# A nanobody against an ArsR-type helix-turn-helix domain

The starting design is a nanobody that sets its three CDR loops against its target, an HTH arsR-type domain-containing protein.

Target sequence: MLQKLFTSKTRVKLLTLFMMNPKREMYVREIARNTEENLNTIRRELANLEGIGLLKSERRGNLKYYVDR

Starting nanobody: QVQLVESGGGLVRTGGSLRLSCAASGSGASILITKWYRQAPGLQREWIATIIEGDPPVYASSVEGRFTGSRENEETVYLYLNNLEPEDTAVYYCEVEFKDSDEDYWGQGTQVTVSS

The two are predicted to dock like this:
């Protein structure tokens, strides 16, 4: 169990970012910049976190933002 | 110019199966993530599956075990619908995120109708 908490550096960064910024709507490029992670890596992990119910996303135009659920 | 086309819908009997396709066209496109939604008349749009290049798919509980998503190639994702029931009747949509892009694209939808 504890090993799962530390098996994804990207997930830890994302969870920390959203924990420190409750209810903040962040666009994907902002998230990538603030975590210093590759855009594709960030999008994969954001999709996983949304799929398990920890985040939600909405679109404005063609751009997507995420916020904690 | 990027375009998405959903296809593969139709009329099937209860217990039947369909394969939906989400196909992208446009120079250099490579699908990273495909999200599937459905919307029945008079109801809100429902997320049902997320197909992720390089990770296992994620499914809504309402379809888990019956629906299976797979990435066919860089431009096409399938959603296999098995053991269909009348409550699965809806327009099915895909929304796509391409590699190295922060823009999302969506199609016009494909109708699935499940009869008793």
């Amino acid at each position: 169990m504890l090993q799962k908490l530390f098996t994804s550096k990207t997930r830890v960064k994302l969870l920390t970012l959203f924990m420190m910024n409750p209810k903040r709507e962040m666009y994907v490029r902002e998230i990538a910049r603030n975590t210093e992670e590759n855009l594709n890596t960030i999008r994969r992990e954001l999709a996983n976190l949304e799929g398990i119910g920890l985040l939600k996303s909405e679109r404005r135009g063609n751009l997507k933002y995420y916020v904690d659920r | 110019q990027v375009q998405l086309v959903e296809s593969g819908g139709g009329l099937v009997r209860t217990g039947g199966s369909l394969r939906l396709s989400c196909a992208a066209s446009g120079s250099g496109a490579s699908i990273l993530i495909t999200k599937w939604y459905r919307q029945a008349p008079g109801l809100q749009r429902e997320w049902i599956a997320t197909i992720i290049e390089g990770d296992p798919p994620v499914y809504a509980s309402s379809v888990e075990g019956r629906f299976t998503g797979s990435r066919e190639n860089e431009e096409t994702v399938y959603l296999y619908l098995n053991n269909l029931e009348p409550e699965d009747t809806a327009v099915y949509y895909c929304e796509v995120e391409f590699k190295d892009s922060d823009e999302d694209y969506w199609g016009q939808g494909t109708q699935v109708t499940v009869s008793s």

Numbering is sequential along each chain, not an antibody scheme. All structures and effects described here come from computing and evaluating a model of the complex, and none is measured.

The binder's CDR1 and CDR2 cover a helical stretch of the target from N40 to G51, with binder L32, I33, I52 and V58 supplying nonpolar surface. The acidic CDR3 faces target R29, R43, R59 and K64. Every replacement is in the binder, and each variant is compared with the reference, the best design so far, initially the starting one.

## L to V at position 32

What does a shorter branched side chain do in CDR1?

Prediction: A large loss. L32 lies against target N40, R43 and R44, whereas with valine the complex cannot be modelled reliably. Valine probably lacks the reach to cover this patch.

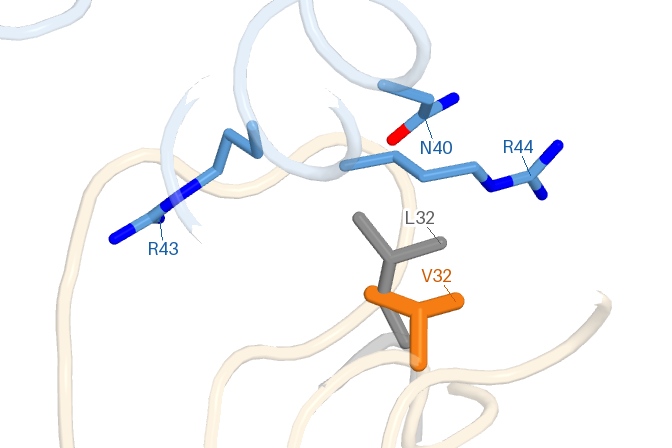
L to V at position 32 beside target N40, R43 and R44, with the old side chain gray, the new one orange and target residues blue. Each close-up shows one of several predicted models, with close polar atoms joined by dashes; the text follows the consensus of the predictions, so the two can differ.

## I to A at position 33, K to R at position 35

How does CDR1 respond to one trimmed side chain and a different positive group?

Prediction: Predicted affinity decreases sharply, and the binder's placement becomes uncertain. In the reference, I33 rests on target R43 and A47, while K35 pairs with target E50 near the like-charged K64. Lost nonpolar surface or a bulkier cation could be responsible.

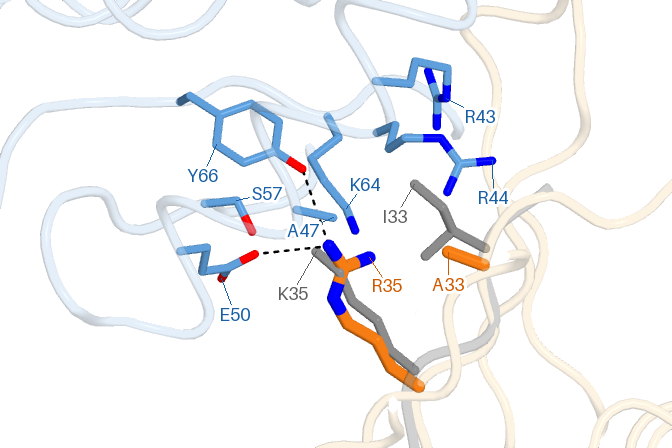
I to A at position 33 and K to R at position 35, with target R43, A47, E50 and K64.

## D to E at position 102, D to S at position 104

What if one CDR3 acid grows longer and another turns neutral?

Prediction: A gain, and this variant becomes the reference. E102 keeps the salt bridge to target R29, and adds contact with target L63 and a backbone hydrogen bond to target R59. S104 trades the aspartate's links to target R43, N62 and K64 for a hydrogen bond to R59. Binder E97 now also pairs with R59, suggesting a loop better seated among the positive charges, though neither replacement can be credited alone.

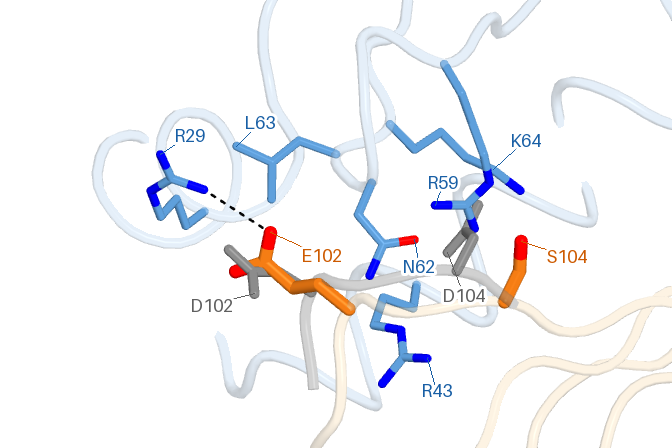
D to E at position 102 and D to S at position 104, with target R29, R43, R59 and K64.

## I to L at position 52, E to H at position 97, S to D at position 104

How does an isomer swap in CDR2 combine with a shifted CDR3 charge?

Prediction: The complex is predicted to be strongly destabilized, with no dependable arrangement. Histidine is poorly suited to replace E97's salt bridges to target R43, R59 and K64. Leucine may also disturb the fit of binder I52 against target R44, A47 and N48.

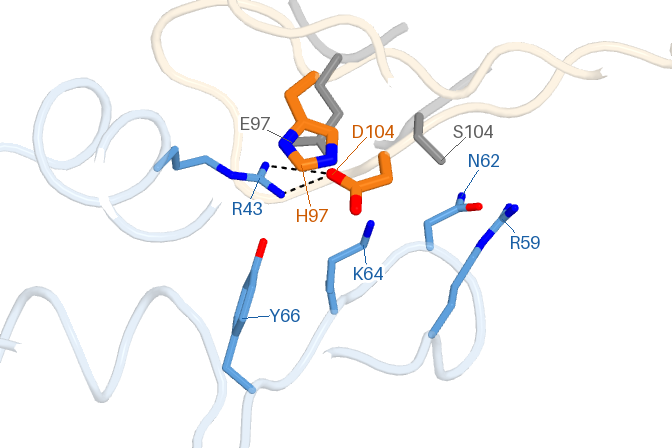
E to H at position 97 and S to D at position 104, with target R43, R59 and K64.

## L to T at position 32, S to E at position 101

What follows from more polar side chains in CDR1 and CDR3?

Prediction: A large loss, leaving the docking unresolved. Threonine is short like valine, so it may likewise leave target N40, R43 and R44 poorly covered. Binder S101 meets R43 through a backbone hydrogen bond, and the glutamate's own effect is unknown.

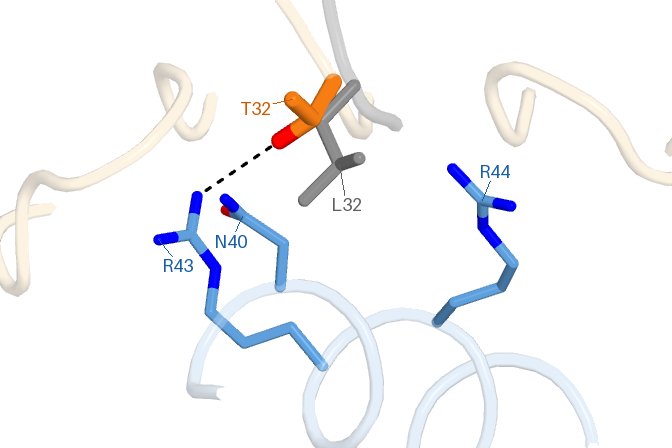
L to T at position 32, with target N40, R43 and R44.

## E to F at position 97, D to G at position 100, S to D at position 104

What happens when CDR3 gives up two acids and regains another?

Prediction: Predicted affinity decreases greatly. F97 leans on target R43 but cannot form glutamate's salt bridges. G100 retains only the backbone hydrogen bond to target N40. D104 recovers its links to target N62 and K64, which apparently do not compensate.

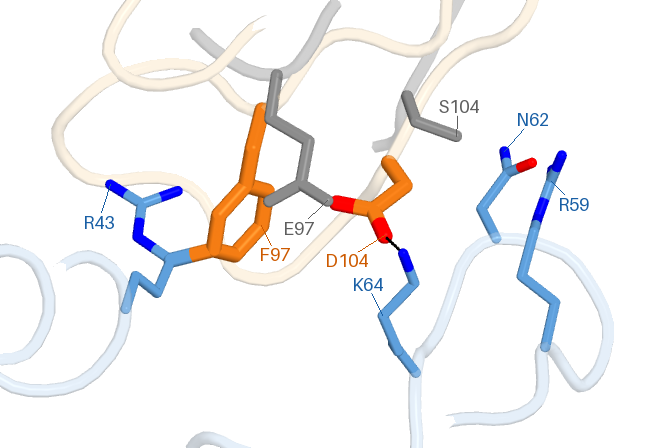
E to F at position 97 and S to D at position 104, with target R43, R59, N62 and K64.

## E to A at position 97, D to G at position 100, E to R at position 102

And if CDR3 drops two acids and reverses the charge of a third?

Prediction: Another large loss, with no trustworthy model of the complex. The replacements remove the carboxylates serving target R43, R59, K64 and N40, and put an arginine where E102 paired with target R29. Electrostatic mismatch is a likely cause.

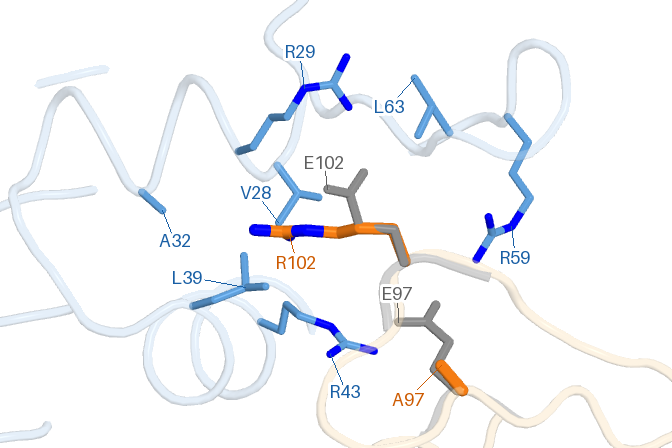
E to A at position 97 and E to R at position 102, laid onto the earlier design's pose near target R29, R43 and R59.

## L to M at position 32

What does an unbranched, flexible side chain do at this CDR1 site?

Prediction: It is predicted to destabilize the complex severely. M32 still touches target N40 and R44 but loses R43, and binder E97 and E102 lose their bonds to target R59. Taken with valine, this suggests that leucine's shape matters as well as its nonpolar character.

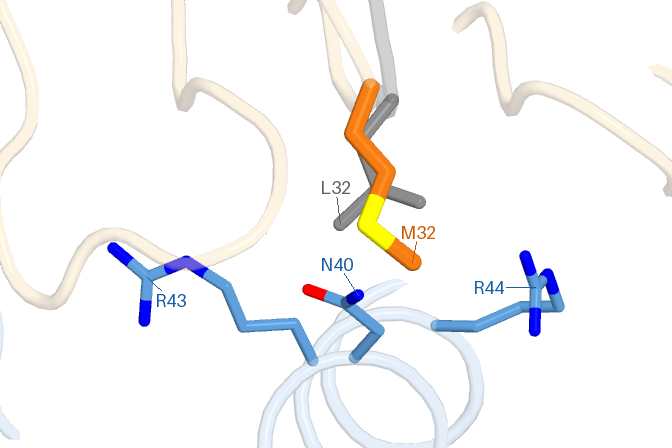
L to M at position 32, with target N40, R43 and R44.

## I to R at position 33, S to Y at position 101, E to F at position 102

How do larger side chains fare across CDR1 and CDR3?

Prediction: Predicted affinity decreases steeply, and no clear binding geometry emerges. R33 would bring positive charge to where isoleucine touched target R43, and F102 cannot form the salt bridge to target R29. Either could matter, as could the bulk of Y101.

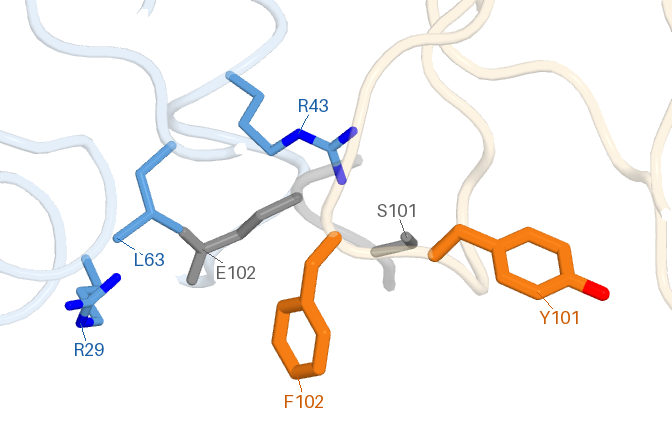
S to Y at position 101 and E to F at position 102, laid onto the earlier design's pose near target R29, R43 and L63.

## P to F at position 56, E to Y at position 95

What do aromatic rings bring to CDR2 and the base of CDR3?

Prediction: A loss. F56, like the proline, only grazes target N48. Y95 gives up the salt bridge to target R59 for marginal contact with R59 and K64, and binder D55 loses its hydrogen bond to N48. The rings seem to add little in exchange.

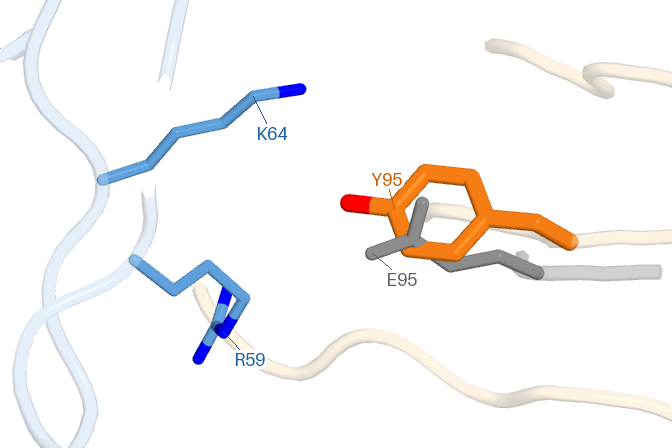
E to Y at position 95, with target R59 and K64.

## V to G at position 58, F to S at position 98

What comes of shrinking nonpolar residues in CDR2 and CDR3?

Prediction: A large loss. Binder V58 covers target G51, but glycine makes no lasting contact, and framework W47 loses G51 too. S98 preserves the backbone hydrogen bond to target R43. Since G51 has no side chain, the binder probably has to supply the bulk there.

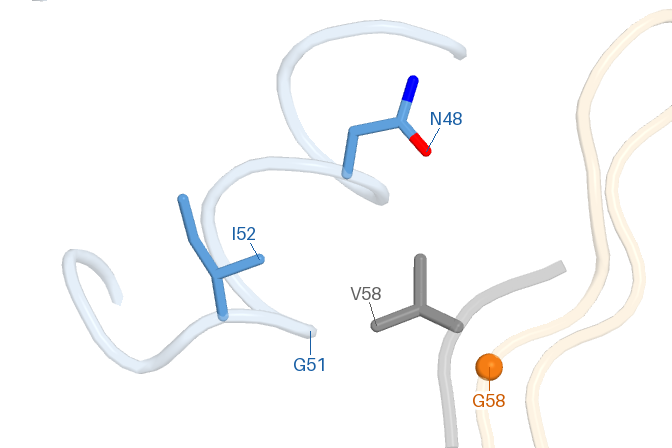
V to G at position 58, with target N48, G51 and I52.

## F to Y at position 98

What difference does one hydroxyl make in CDR3?

Prediction: Predicted affinity decreases. The backbone hydrogen bond to target R43 persists, but binder E97 and E102 lose their bonds to target R59, while binder E95 gains a salt bridge to target K64. The effect may be indirect, through the shape of the loop.

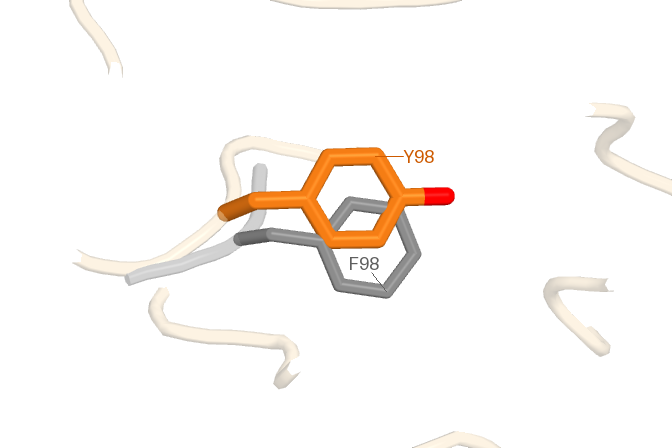
F to Y at position 98, with no target residue close enough to be drawn.

## I to F at position 52, S to D at position 104

How does a ring in CDR2 work alongside the original CDR3 aspartate?

Prediction: The pair is predicted to destabilize the complex greatly. F52 keeps target A47 and N48 but loses R44, and binder D55 and V58 lose their contacts with target N48 and G51. D104 regains salt bridges to target R43 and K64, yet gives up the hydrogen bond to R59. The ring may displace CDR2, though the replacements cannot be separated.

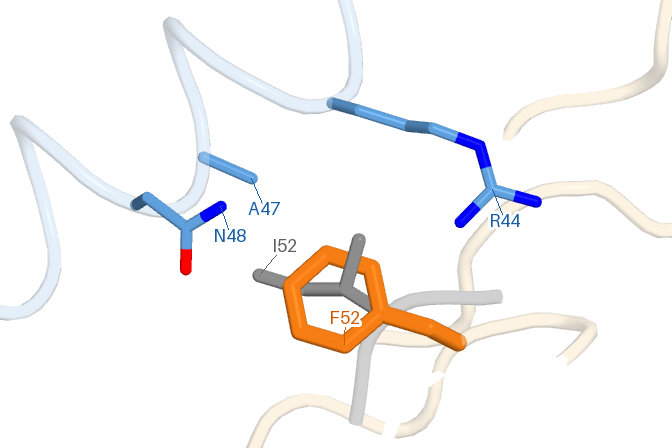
I to F at position 52, with target R44, A47 and N48.

## V to A at position 58, E to D at position 97, F to E at position 98

What results from two shorter side chains and an extra CDR3 acid?

Prediction: A loss. A58 lets go of target G51, and binder I52 loses target A47 and N48. D97 still pairs with target R43 and K64 but no longer with R59, and E98 only brushes R43. Reach and placement seem to count for more than total charge.

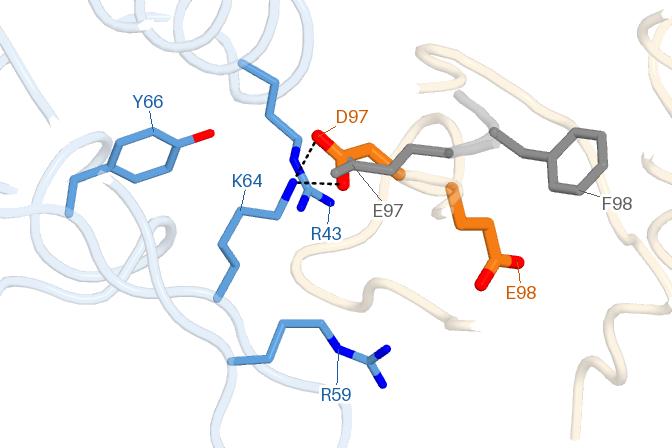
E to D at position 97 and F to E at position 98, with target R43, R59 and K64.

## S to D at position 101

What does a short acid do in the middle of CDR3?

Prediction: Predicted affinity increases, making this the new reference. D101 keeps serine's backbone hydrogen bond to target R43, while binder E53 loses its salt bridge to target R44. The contacts do not explain the gain, although general attraction to this positive surface may contribute.

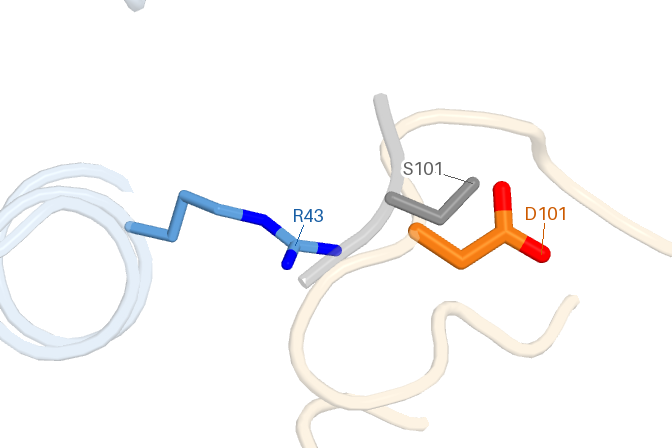
S to D at position 101, with target R43.

## I to W at position 33, I to T at position 52, S to F at position 104

What if CDR1 and CDR3 gain rings while CDR2 gains a hydroxyl?

Prediction: A large loss, with the binder's position in doubt. Tryptophan may crowd target R43 and A47, threonine offers less nonpolar surface to target R44, A47 and N48, and phenylalanine lacks the hydroxyl with which S104 bonds to target R59.

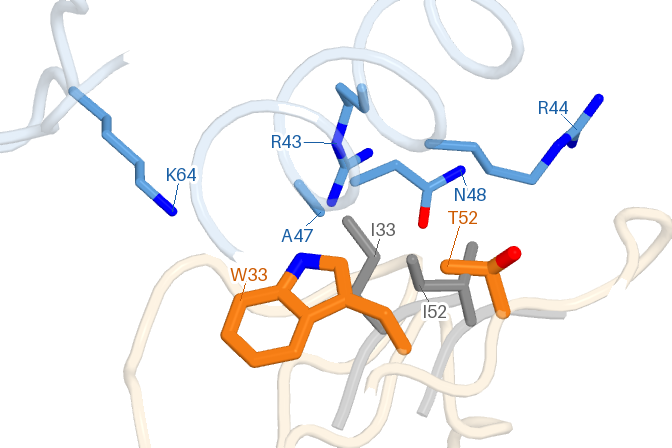
I to W at position 33 and I to T at position 52, with target R43, R44, A47 and N48.

## I to Y at position 33, E to R at position 97

How does a ring in CDR1 combine with a charge reversal in CDR3?

Prediction: Strong destabilization is expected, and the modelled complex is unreliable. R97 would face target R43, R59 and K64, so repulsion probably replaces glutamate's attraction. Tyrosine may also be too large for isoleucine's place against target R43 and A47.

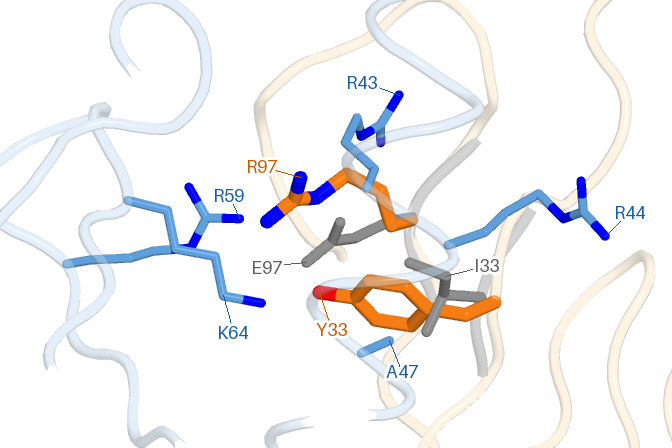
I to Y at position 33 and E to R at position 97, laid onto the earlier design's pose near target R43, A47, R59 and K64.

## G to D at position 54

What happens when a CDR2 glycine acquires a charged side chain?

Prediction: A loss. G54 skims target R44, whereas D54 finds no stable partner. Binder E53 regains its salt bridge to R44, and binder D55 no longer sits close to target E45. Both changes look favorable, so the contacts leave the loss unexplained.

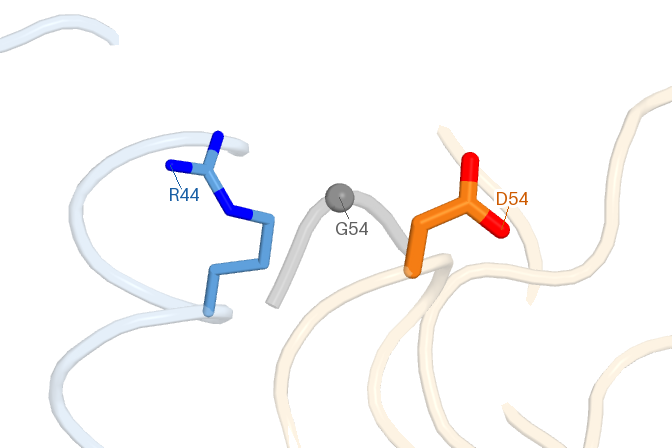
G to D at position 54, with target R44.

## G to D at position 54, D to Y at position 55, D to N at position 100

How does that aspartate fare with a neighboring tyrosine and an amide in CDR3?

Prediction: A gain, and all three replacements are carried forward. D55 hydrogen-bonded to target N48 but sat near the like-charged E45. Y55 instead lies against target T7, R44, E45 and N48 and hydrogen-bonds to E45. D54 only grazes target Q3, N100 preserves the hydrogen bonds to target N40, and binder E53 pairs with R44 again. Because D54 alone gives a loss, tyrosine is a plausible source of the gain, but no variant isolates it.

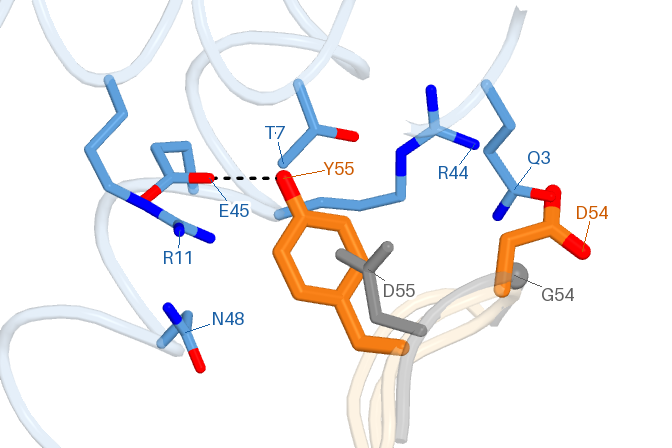
G to D at position 54 and D to Y at position 55, with target Q3, T7, R44, E45 and N48.

## The final design

This last variant is the best overall, with a large predicted gain over the start and a confidently modelled interface. It carries D54, Y55, N100, D101, E102 and S104.

Final nanobody: QVQLVESGGGLVRTGGSLRLSCAASGSGASILITKWYRQAPGLQREWIATIIEDYPPVYASSVEGRFTGSRENEETVYLYLNNLEPEDTAVYYCEVEFKNDEESYWGQGTQVTVSS

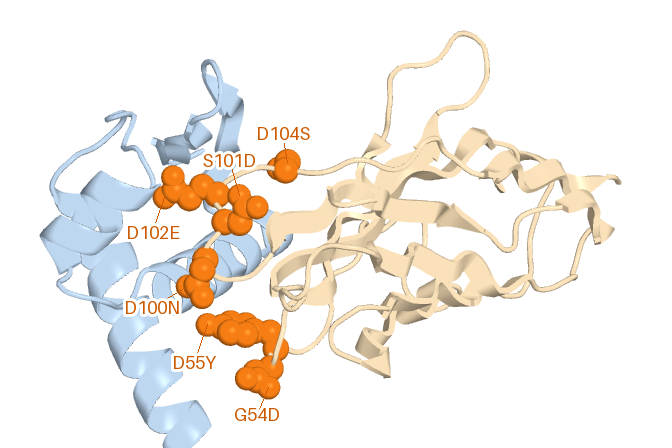
The final complex, with the target pale blue, the binder pale orange and the side chains that differ from the start as orange spheres.

## What this target wants

Along the target's helical stretch from N40 to G51, the predictions favor closely fitting aliphatic side chains. The clearest case is leucine at binder position 32. Isoleucine at 33 and 52 and valine at 58 also appear preferred, though they are only replaced in combinations. Near target E45, the best design has tyrosine at 55 in place of an acid.

Toward the target's positive surface, the predictions favor well-placed acids: glutamate at binder position 97 for target R43, R59 and K64, glutamate at 102 for target R29, and aspartate at 101. Smaller polar side chains complete the interface, with asparagine at 100 bonding to target N40 and serine at 104 to target R59. Phenylalanine at 98 is preferred to tyrosine.

The predictions disfavor positive or nonpolar replacements for the glutamates at 97 and 102, and resizing the aliphatic residues. Extra negative charge is not enough by itself, as aspartate alone at position 54 shows.